# Mutating a nanobody against a SocA-like antitoxin

The surface covered by this nanobody combines stretches of helix with neighbouring loops, and mixes acidic side chains with aromatic and aliphatic ones. It belongs to an antitoxin SocA-like Panacea domain-containing protein from Alphaproteobacteria. All structures and binding effects described here were inferred by computation, not observed.

Target sequence: MTRFEFDWEKAIQAIDYIASLRPGLTQYYIGKVMFFADREHLIDFGRPISGDKYVAMEHGPVPSAIRDLLKTDTGYPDEIVDQLNGRLDIKPDGNKQHVFSKGVNDFPRLSGSDKAYLQASLDKYGAMSFTQLKAVSHKDPAYEAAWAKAGAANEMDVELWFDDFEDPDLAKAQLRENTQCIA

Starting nanobody: QVQLVESGGGLVQAGGSLRLSCAASGRTYILRAYGWFRQAPGKEREIVGAINWFIGEPYYADSVRGRVTISRDYAQNTVYLQMNSLKPEDTAVYYCAAKRRGLGNSYTDEKSYNYWGQGTQVTVSS

Backbone model:
Amino acid sequence: MTRFEFDWEKAIQAIDYIASLRPGLTQYYIGKVMFFADREHLIDFGRPISGDKYVAMEHGPVPSAIRDLLKTDTGYPDEIVDQLNGRLDIKPDGNKQHVFSKGVNDFPRLSGSDKAYLQASLDKYGAMSFTQLKAVSHKDPAYEAAWAKAGAANEMDVELWFDDFEDPDLAKAQLRENTQCIA
Amino acid sequence: QVQLVESGGGLVQAGGSLRLSCAASGRTYILRAYGWFRQAPGKEREIVGAINWFIGEPYYADSVRGRVTISRDYAQNTVYLQMNSLKPEDTAVYYCAAKRRGLGNSYTDEKSYNYWGQGTQVTVSS
Repeated sequence: MTRFEFDWEKAIQAIDYIASLRPGLTQYYIGKVMFFADREHLIDFGRPISGDKYVAMEHGPVPSAIRDLLKTDTGYPDEIVDQLNGRLDIKPDGNKQHVFSKGVNDFPRLSGSDKAYLQASLDKYGAMSFTQLKAVSHKDPAYEAAWAKAGAANEMDVELWFDDFEDPDLAKAQLRENTQCIA
Repeated sequence: QVQLVESGGGLVQAGGSLRLSCAASGRTYILRAYGWFRQAPGKEREIVGAINWFIGEPYYADSVRGRVTISRDYAQNTVYLQMNSLKPEDTAVYYCAAKRRGLGNSYTDEKSYNYWGQGTQVTVSS
């Protein structure tokens, strides 16, 4: 199964970029906007934005490391927690958490294509109702395959996004070459 | 499979405007980009412009830059070509084409387009 190394600094800046464009999105919406941006960027450029692992949960794909970043979990090193707190203000409201940018407005880890894909994902999927977003995320072929397996939170296989390519074997071979650490 | 149907062609005066539509049906979720091509009598088919489906970013051939706009409608699976300041040399059959997911990003390579409409005639009178 093809996996990328998670880039926590880039992921925090990606979340900050989303929140700067649309303040107050919940963790659910942040996760889904990230999912579609990561998927489409991987398909078009052969690399993800965040490098996160996605797992199939009841309400759709979930970015594992980003989900943990948005908790008040003390398991992360102080450097990561400090960067997160320097950029984001996460406000609880019942069982939801609303994500706000602190207005740093500088995103040195995001390329032009990263920003464009985050913006496009936000515009399309951030505007959907919960029911619509859940439904469209459930139709993803990597989600469907992982959800069909026994167990909980099964990892989604990103290579399944390449099955509809004109030359799937070549596309998957290039994807595997691109799994080197992206610094 | 995928079907593409153009509409909106016809006769228009020089200096006028025309809007072409391309409605996609079938397995449209496999499509990454749409292109507009044209073929004037006795000439090779040439690109007019293209649009990336997810980003919505257009590309325009130099010969039409500033006179055309390509846009899309997610809900209708439809791509538009708005043509302004039309000239008699714009007279051609206009084709909608679509690319399925692939490794190349060449908007100008006709061979990279997997699906084609039947074309719609545009005639610009002087």

Numbering runs sequentially along each chain, without an antibody scheme. Mutations were always in the binder, and each mutant was compared with the parent sequence, meaning the best design up to that point.

## F54N and L103I

Binder F54, in CDR2, lay against target E40, Y117, A120 and S121, while L103, in CDR3, touched target L170 and A171. Benchmarked against the parent sequence, the F54N/L103I mutant ranked far lower for predicted binding. It could not be placed reliably on the target. Trading a broad ring for a small amide may have emptied the helical patch, although L103I could also have contributed.

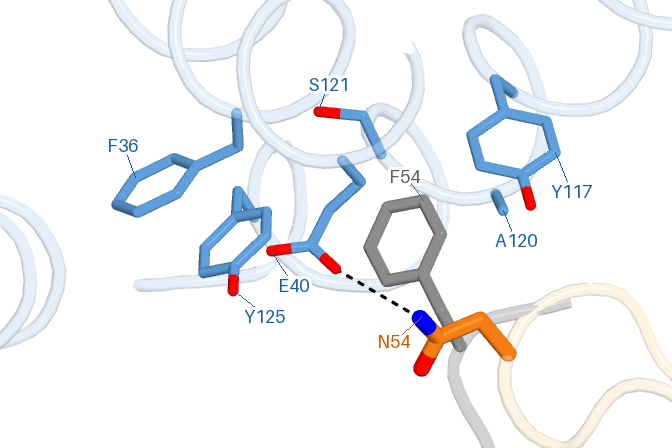
F54N with target E40, Y117, A120 and S121, the old side chain in gray, the new in orange and target residues in blue. Only one of the repeated predictions is pictured each time, with dashes for its possible hydrogen bonds; the description keeps to bonds found in a majority of the models.

## R32E and F54V

Binder R32, in CDR1, formed salt bridges with target E40 and D44, and F54 covered the adjoining helical patch. In the model, R32E with F54V appeared to leave the binder far worse at binding. No dependable complex emerged. Glutamate would probably be repelled by the two carboxylates, and valine has little of phenylalanine's reach.

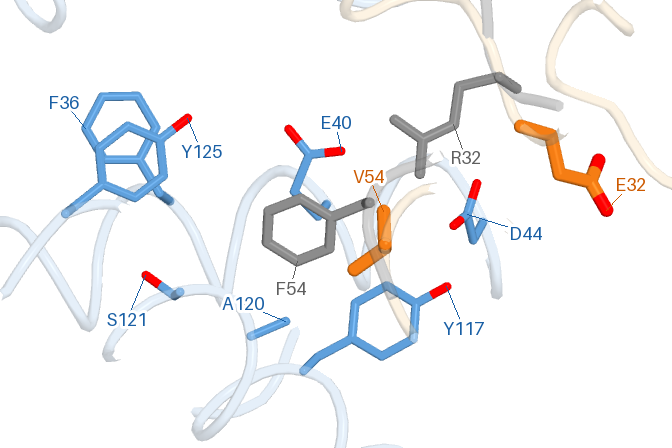
R32E and F54V near target E40, D44 and Y117.

## A33F and L103F

Binder A33, in CDR1, had no lasting target contact, and L103 rested on target L170 and A171. Once A33F and L103F were introduced, the nanobody became a tighter binder in the prediction, and this mutant became the parent sequence. F103 reached target G46, F162, A171 and Q174, and binder Y29 gained a hydrogen bond to target D164. F33 still made no consistent contact, so the larger ring at 103 was the likelier contributor, though it was not tested alone.

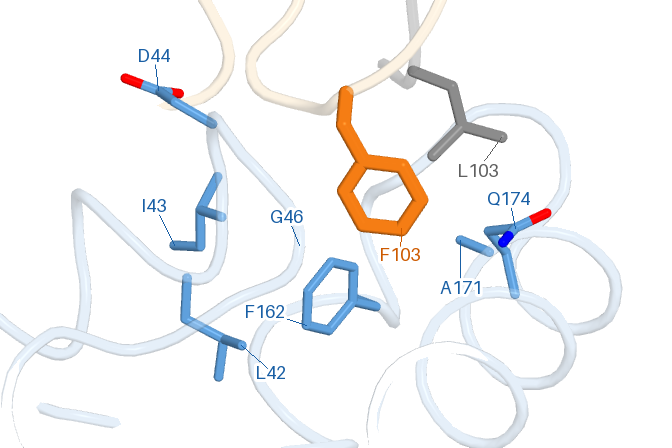
L103F among target G46, F162, A171 and Q174.

## R100D and S106G

In CDR3, binder R100 leaned on target E166, while S106 made no stable contact. Introducing R100D and S106G increased the predicted affinity, and both were carried forward. D100 packed against target F165 and hydrogen-bonded to the E166 backbone. G106 remained out of contact, while binder F33 now touched target D44. Charge would not explain a gain from aspartate beside an acidic loop, so local fit or added flexibility may have mattered.

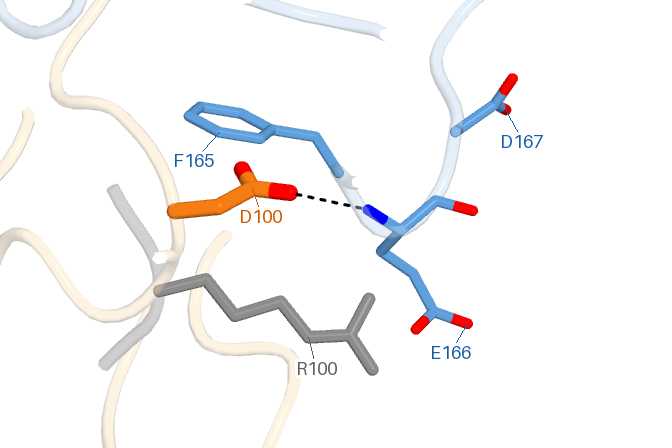
R100D beside target F165, E166 and D167.

## I30F and N52H

Binder I30, in CDR1, packed against target D164 and F165, and N52, in CDR2, hydrogen-bonded to target Y117. Against the parent sequence, the I30F/N52H mutant ranked lower for computed binding. F30 kept both partners and H52 added a hydrogen bond to target D44, but binder R32 and F33 stopped packing on D44. The bulkier residues may have unsettled their neighbours.

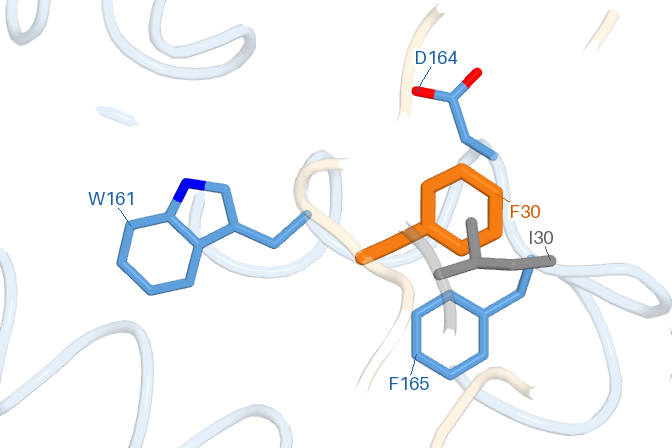
I30F with target W161, D164 and F165.

## I30D and N52Y

The same binder positions, I30 on target D164 and F165 and N52 on target Y117, next received aspartate and tyrosine. In the model, this pair left the binder far worse at binding. D30 touched only F165, Y52 exchanged the Y117 hydrogen bond for packing on target F45, and binder G102 lost its backbone hydrogen bond with target D44. Repulsion near D164 and crowding at 52 were both plausible causes.

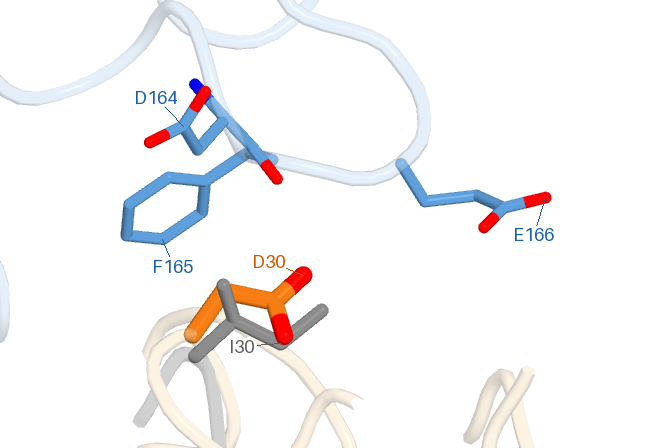
I30D with target D164, F165 and E166.

## R32Y and Y115N

Besides its salt bridges, binder R32 packed on target I43 and D44. Binder Y115, in CDR3, lay against target E166 and hydrogen-bonded to it. With R32Y and Y115N in place, the nanobody was predicted to become a much weaker binder. Its position on the target was uncertain. Tyrosine lacks arginine's charge, and asparagine was probably too short to replace Y115.

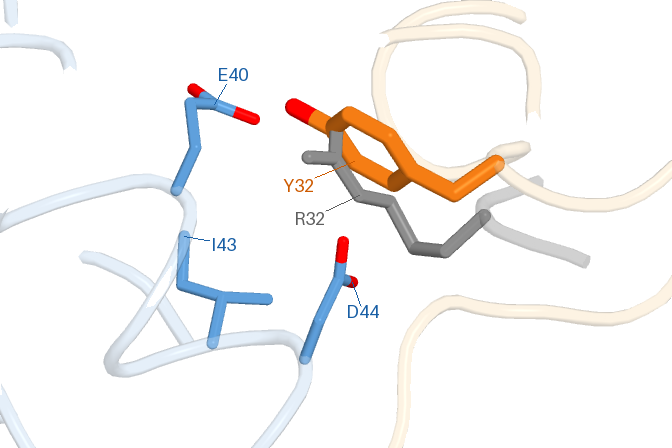
R32Y near target E40, I43 and D44.

## F54Q and Y115Q

Here glutamine replaced two binder rings, F54 on the helical patch around target Y117 and Y115 on target E166. Introducing the pair sharply decreased the computed affinity. Q54 only grazed target E40, D44 and Y117, and Q115 scarcely met E166. A flexible amide apparently could not supply the packing of a flat ring.

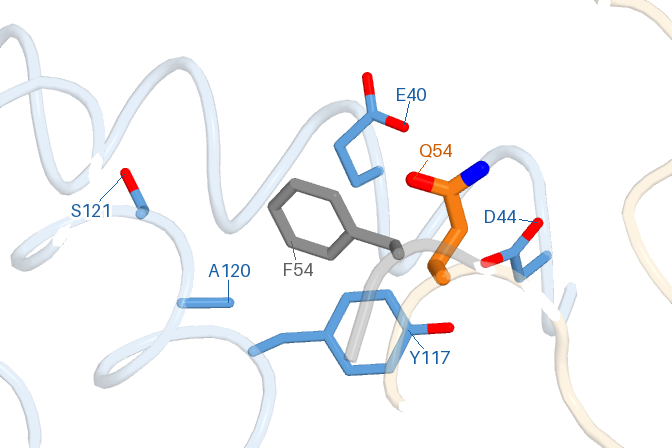
F54Q with target E40, D44, Y117, A120 and S121.

## R27L and I55T

Binder R27, in CDR1, hydrogen-bonded to the backbone of target D164, and I55, in CDR2, touched target A116 and Y117. Benchmarked against the parent sequence, the R27L/I55T mutant ranked about equally for predicted binding and was not retained. L27 made only glancing contact with D164, while T55 kept both partners. Target E166 now hydrogen-bonded to binder N114 instead of Y115. Both mutated positions seemed tolerant, unless opposing effects cancelled.

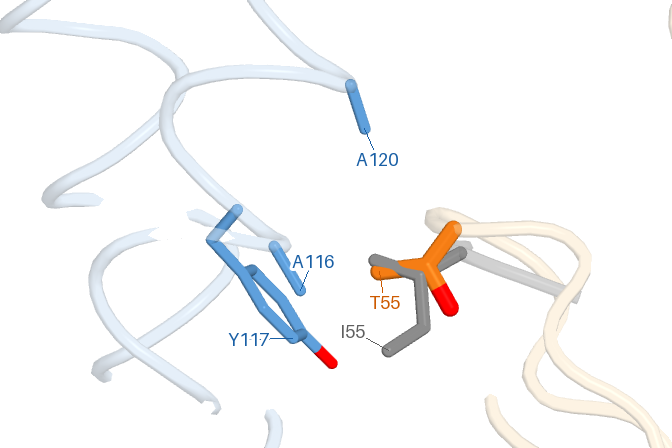
I55T against target A116, Y117 and A120.

## R32P and Y115S

Binder R32 paired with target E40 and D44, and Y115 with target E166. In the model, R32P with Y115S appeared to make the binder far poorer at binding. The nanobody sat differently, with P32 against target D44 and F45 and S115 lacking a regular partner. Proline removes the charge and constrains the backbone, either of which might have encouraged the shift.

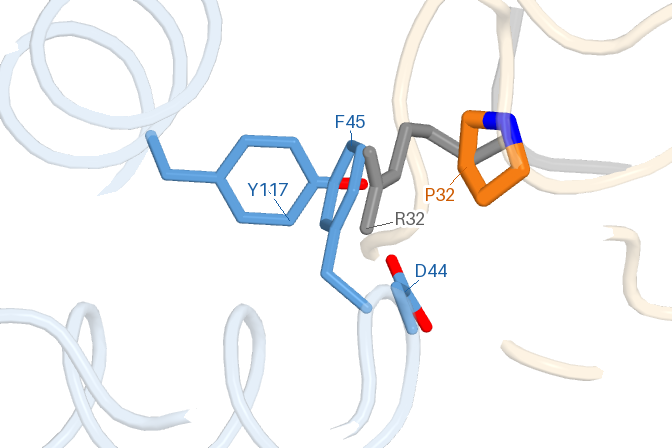
R32P near target D44, F45 and Y117, with the old binder laid onto the new pose.

## F54P and Y115N

Binder F54 spanned target E40, Y117, A120 and S121, while Y115 held target E166. Once F54P and Y115N were introduced, the nanobody was expected to bind far more weakly. No trustworthy binding arrangement was found. Two aromatic contacts had been removed at once, and proline may also have distorted CDR2.

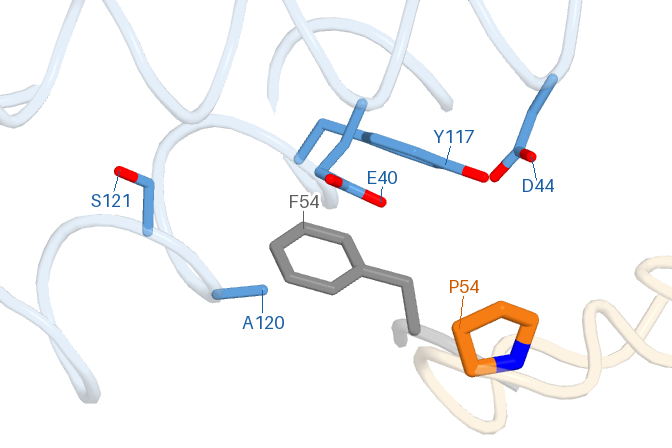
F54P near target E40, Y117, A120 and S121.

## D100S and Y115N

Binder D100 touched target F165 and the E166 backbone, and Y115 also engaged E166. Introducing D100S and Y115N greatly decreased the predicted affinity. S100 merely brushed F165 and N115 had no persistent contact, although binder R27 gained a salt bridge to target D164. Shortening both side chains probably loosened the hold on this loop.

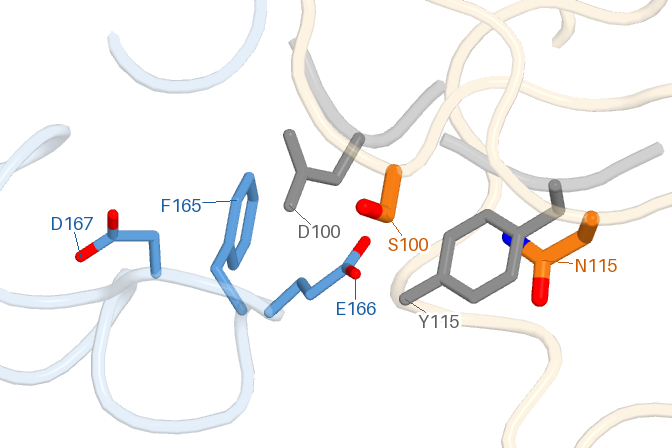
D100S and Y115N beside target F165, E166 and D167.

## R32S and F103G

Binder R32 supplied the salt bridges to target E40 and D44. F103 packed on target F45, G46, F162 and Q174, and shared a backbone hydrogen bond with D44. Compared with the parent sequence, the R32S/F103G mutant ranked far lower for modelled binding. It had no convincing placement, plausibly because charge pairing and a broad packing surface disappeared together.

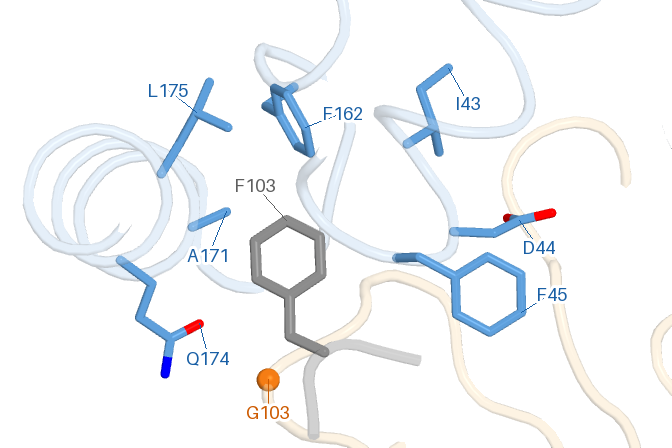
F103G near target D44, F45, F162 and Q174, with the mutant laid onto the earlier design's pose.

## R32Y and Y115G

Tyrosine again replaced binder R32, the partner of target E40 and D44, while glycine replaced Y115 beside target E166. In the model, these mutations left the binder much worse at binding. The complex was again poorly defined. As with R32Y/Y115N, the likely cause was lost contact with two separate acidic sites.

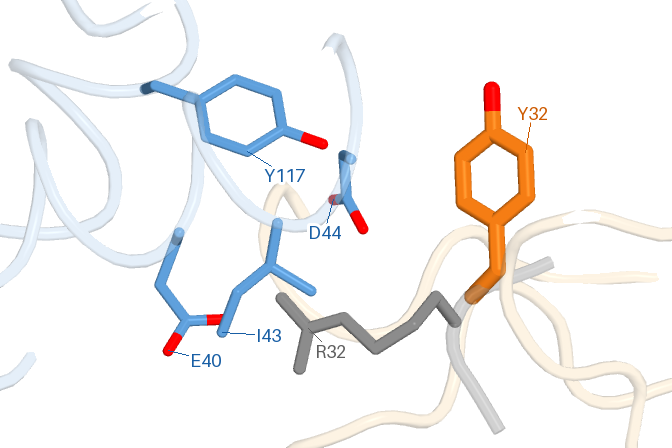
R32Y near target E40, I43, D44 and Y117.

## I55T and N114R

Binder I55 rested on target A116 and Y117, and N114, in CDR3, hardly reached target E166. Once I55T and N114R were introduced, the nanobody was predicted to bind more tightly, and the mutant became the parent sequence. R114 packed on E166 and formed salt bridges with target E166 and D167, while T55 added contact with target A120. Since I55T had made little difference alongside R27L, the long, positive arginine was the more probable source of the gain.

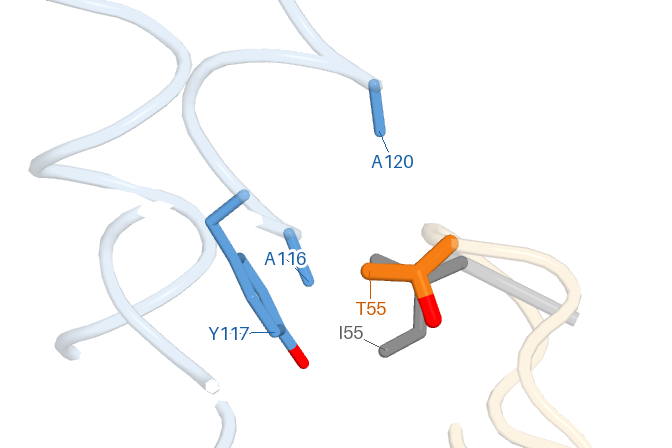
I55T with target A116, Y117 and A120.

## D100R and G104F

Binder D100 packed on target F165 and E166 and hydrogen-bonded to the E166 backbone, whereas G104, also in CDR3, had no regular contact. Introducing D100R and G104F left the computed affinity roughly unchanged, so the parent sequence stayed. R100 formed a salt bridge and a backbone hydrogen bond with target D164, and F104 packed on target F45 and bonded to D44 through the backbone. Losses by binder R27, I30 and R32 may have offset these additions.

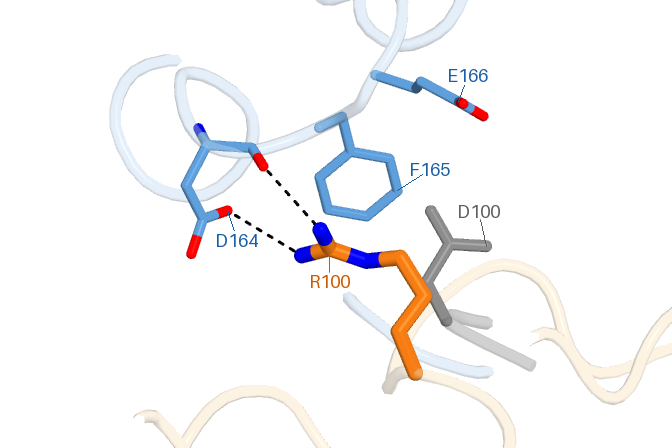
D100R with target D164, F165 and E166.

## D100R and R114D

This mutant swapped the charges of binder D100, on target F165 and E166, and R114, on target E166 and D167. Benchmarked against the parent sequence, it ranked far lower for predicted binding. R100 formed a salt bridge with E166, but D114 lost contact, and binder I30 and R32 left target F165. Because D100R had been tolerated with G104F, a carboxylate at 114 facing two others was the stronger suspect.

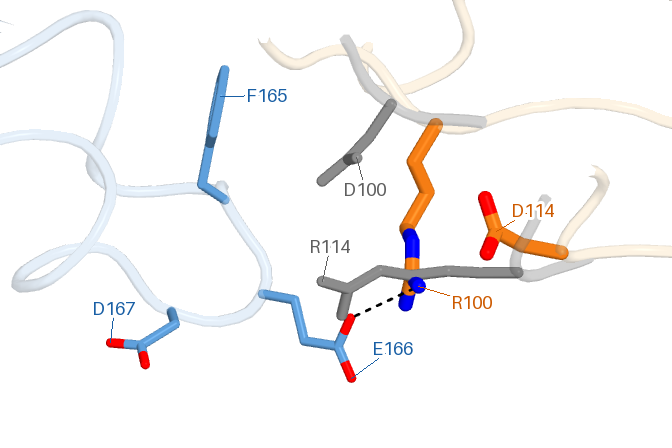
D100R and R114D beside target F165, E166 and D167.

## F54W and R114S

Binder F54 now touched target Y125 as well as E40, Y117, A120 and S121, while R114 bridged to target E166 and D167. In the model, F54W with R114S appeared to leave the binder worse at binding. W54 kept those partners and added hydrogen bonds involving target Y117 and K124, but binder R72 came close to the similarly charged K124. S114 made only a hydrogen bond to E166. The lost salt bridges could explain the decline, so tryptophan's own effect remained unclear.

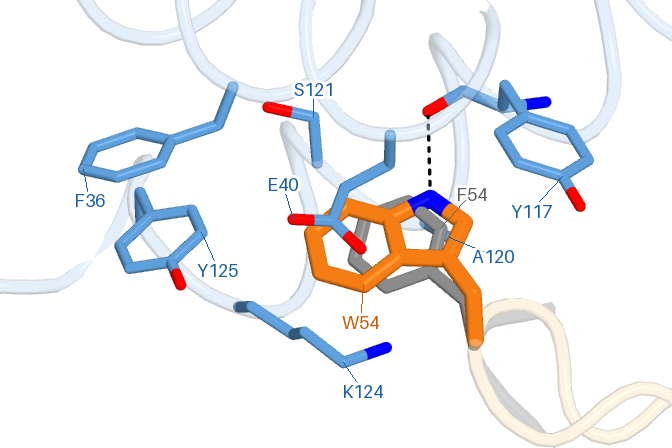
F54W among target E40, Y117, A120, S121, K124 and Y125.

## What the predictions favored

The best design overall was the I55T/N114R mutant, which also carried A33F, R100D, L103F and S106G. It ranked far above the starting nanobody for predicted binding, with a confidently modelled interface.

Final sequence: QVQLVESGGGLVQAGGSLRLSCAASGRTYILRFYGWFRQAPGKEREIVGAINWFTGEPYYADSVRGRVTISRDYAQNTVYLQMNSLKPEDTAVYYCAAKDRGFGNGYTDEKSYRYWGQGTQVTVSS

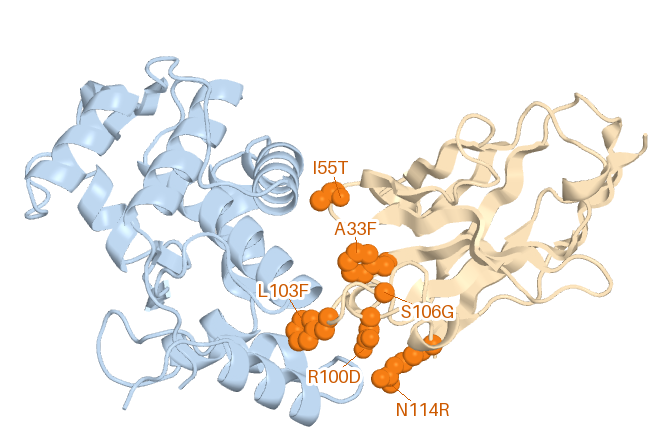
The final complex, with the target in pale blue, the binder in pale orange and side chains differing from the start as orange spheres.

Because mutations came in pairs, single-position preferences remained inferences. The predictions favored arginine at binder 32, facing target E40 and D44, and at binder 114, facing target E166 and D167. They also favored aromatic side chains: binder F54 on the helical patch around target Y117, F103 against target F45 and F162, and Y115 beside target E166. Binder I30, F33, N52 and D100 added supporting contacts, as did backbone hydrogen bonds from CDR3 to target D44. Positions 27 and 55 seemed more forgiving, and 100 accepted either charge in a suitable context.

The predictions argued against acidic residues at binder 30, 32 or 114, against enlarging 52 while also changing 30, and against exchanging R32 or the rings at 54, 103 and 115 for small or nonaromatic polar side chains. Above all, they favored keeping positive charge on both acidic sites and broad aromatic packing beside them.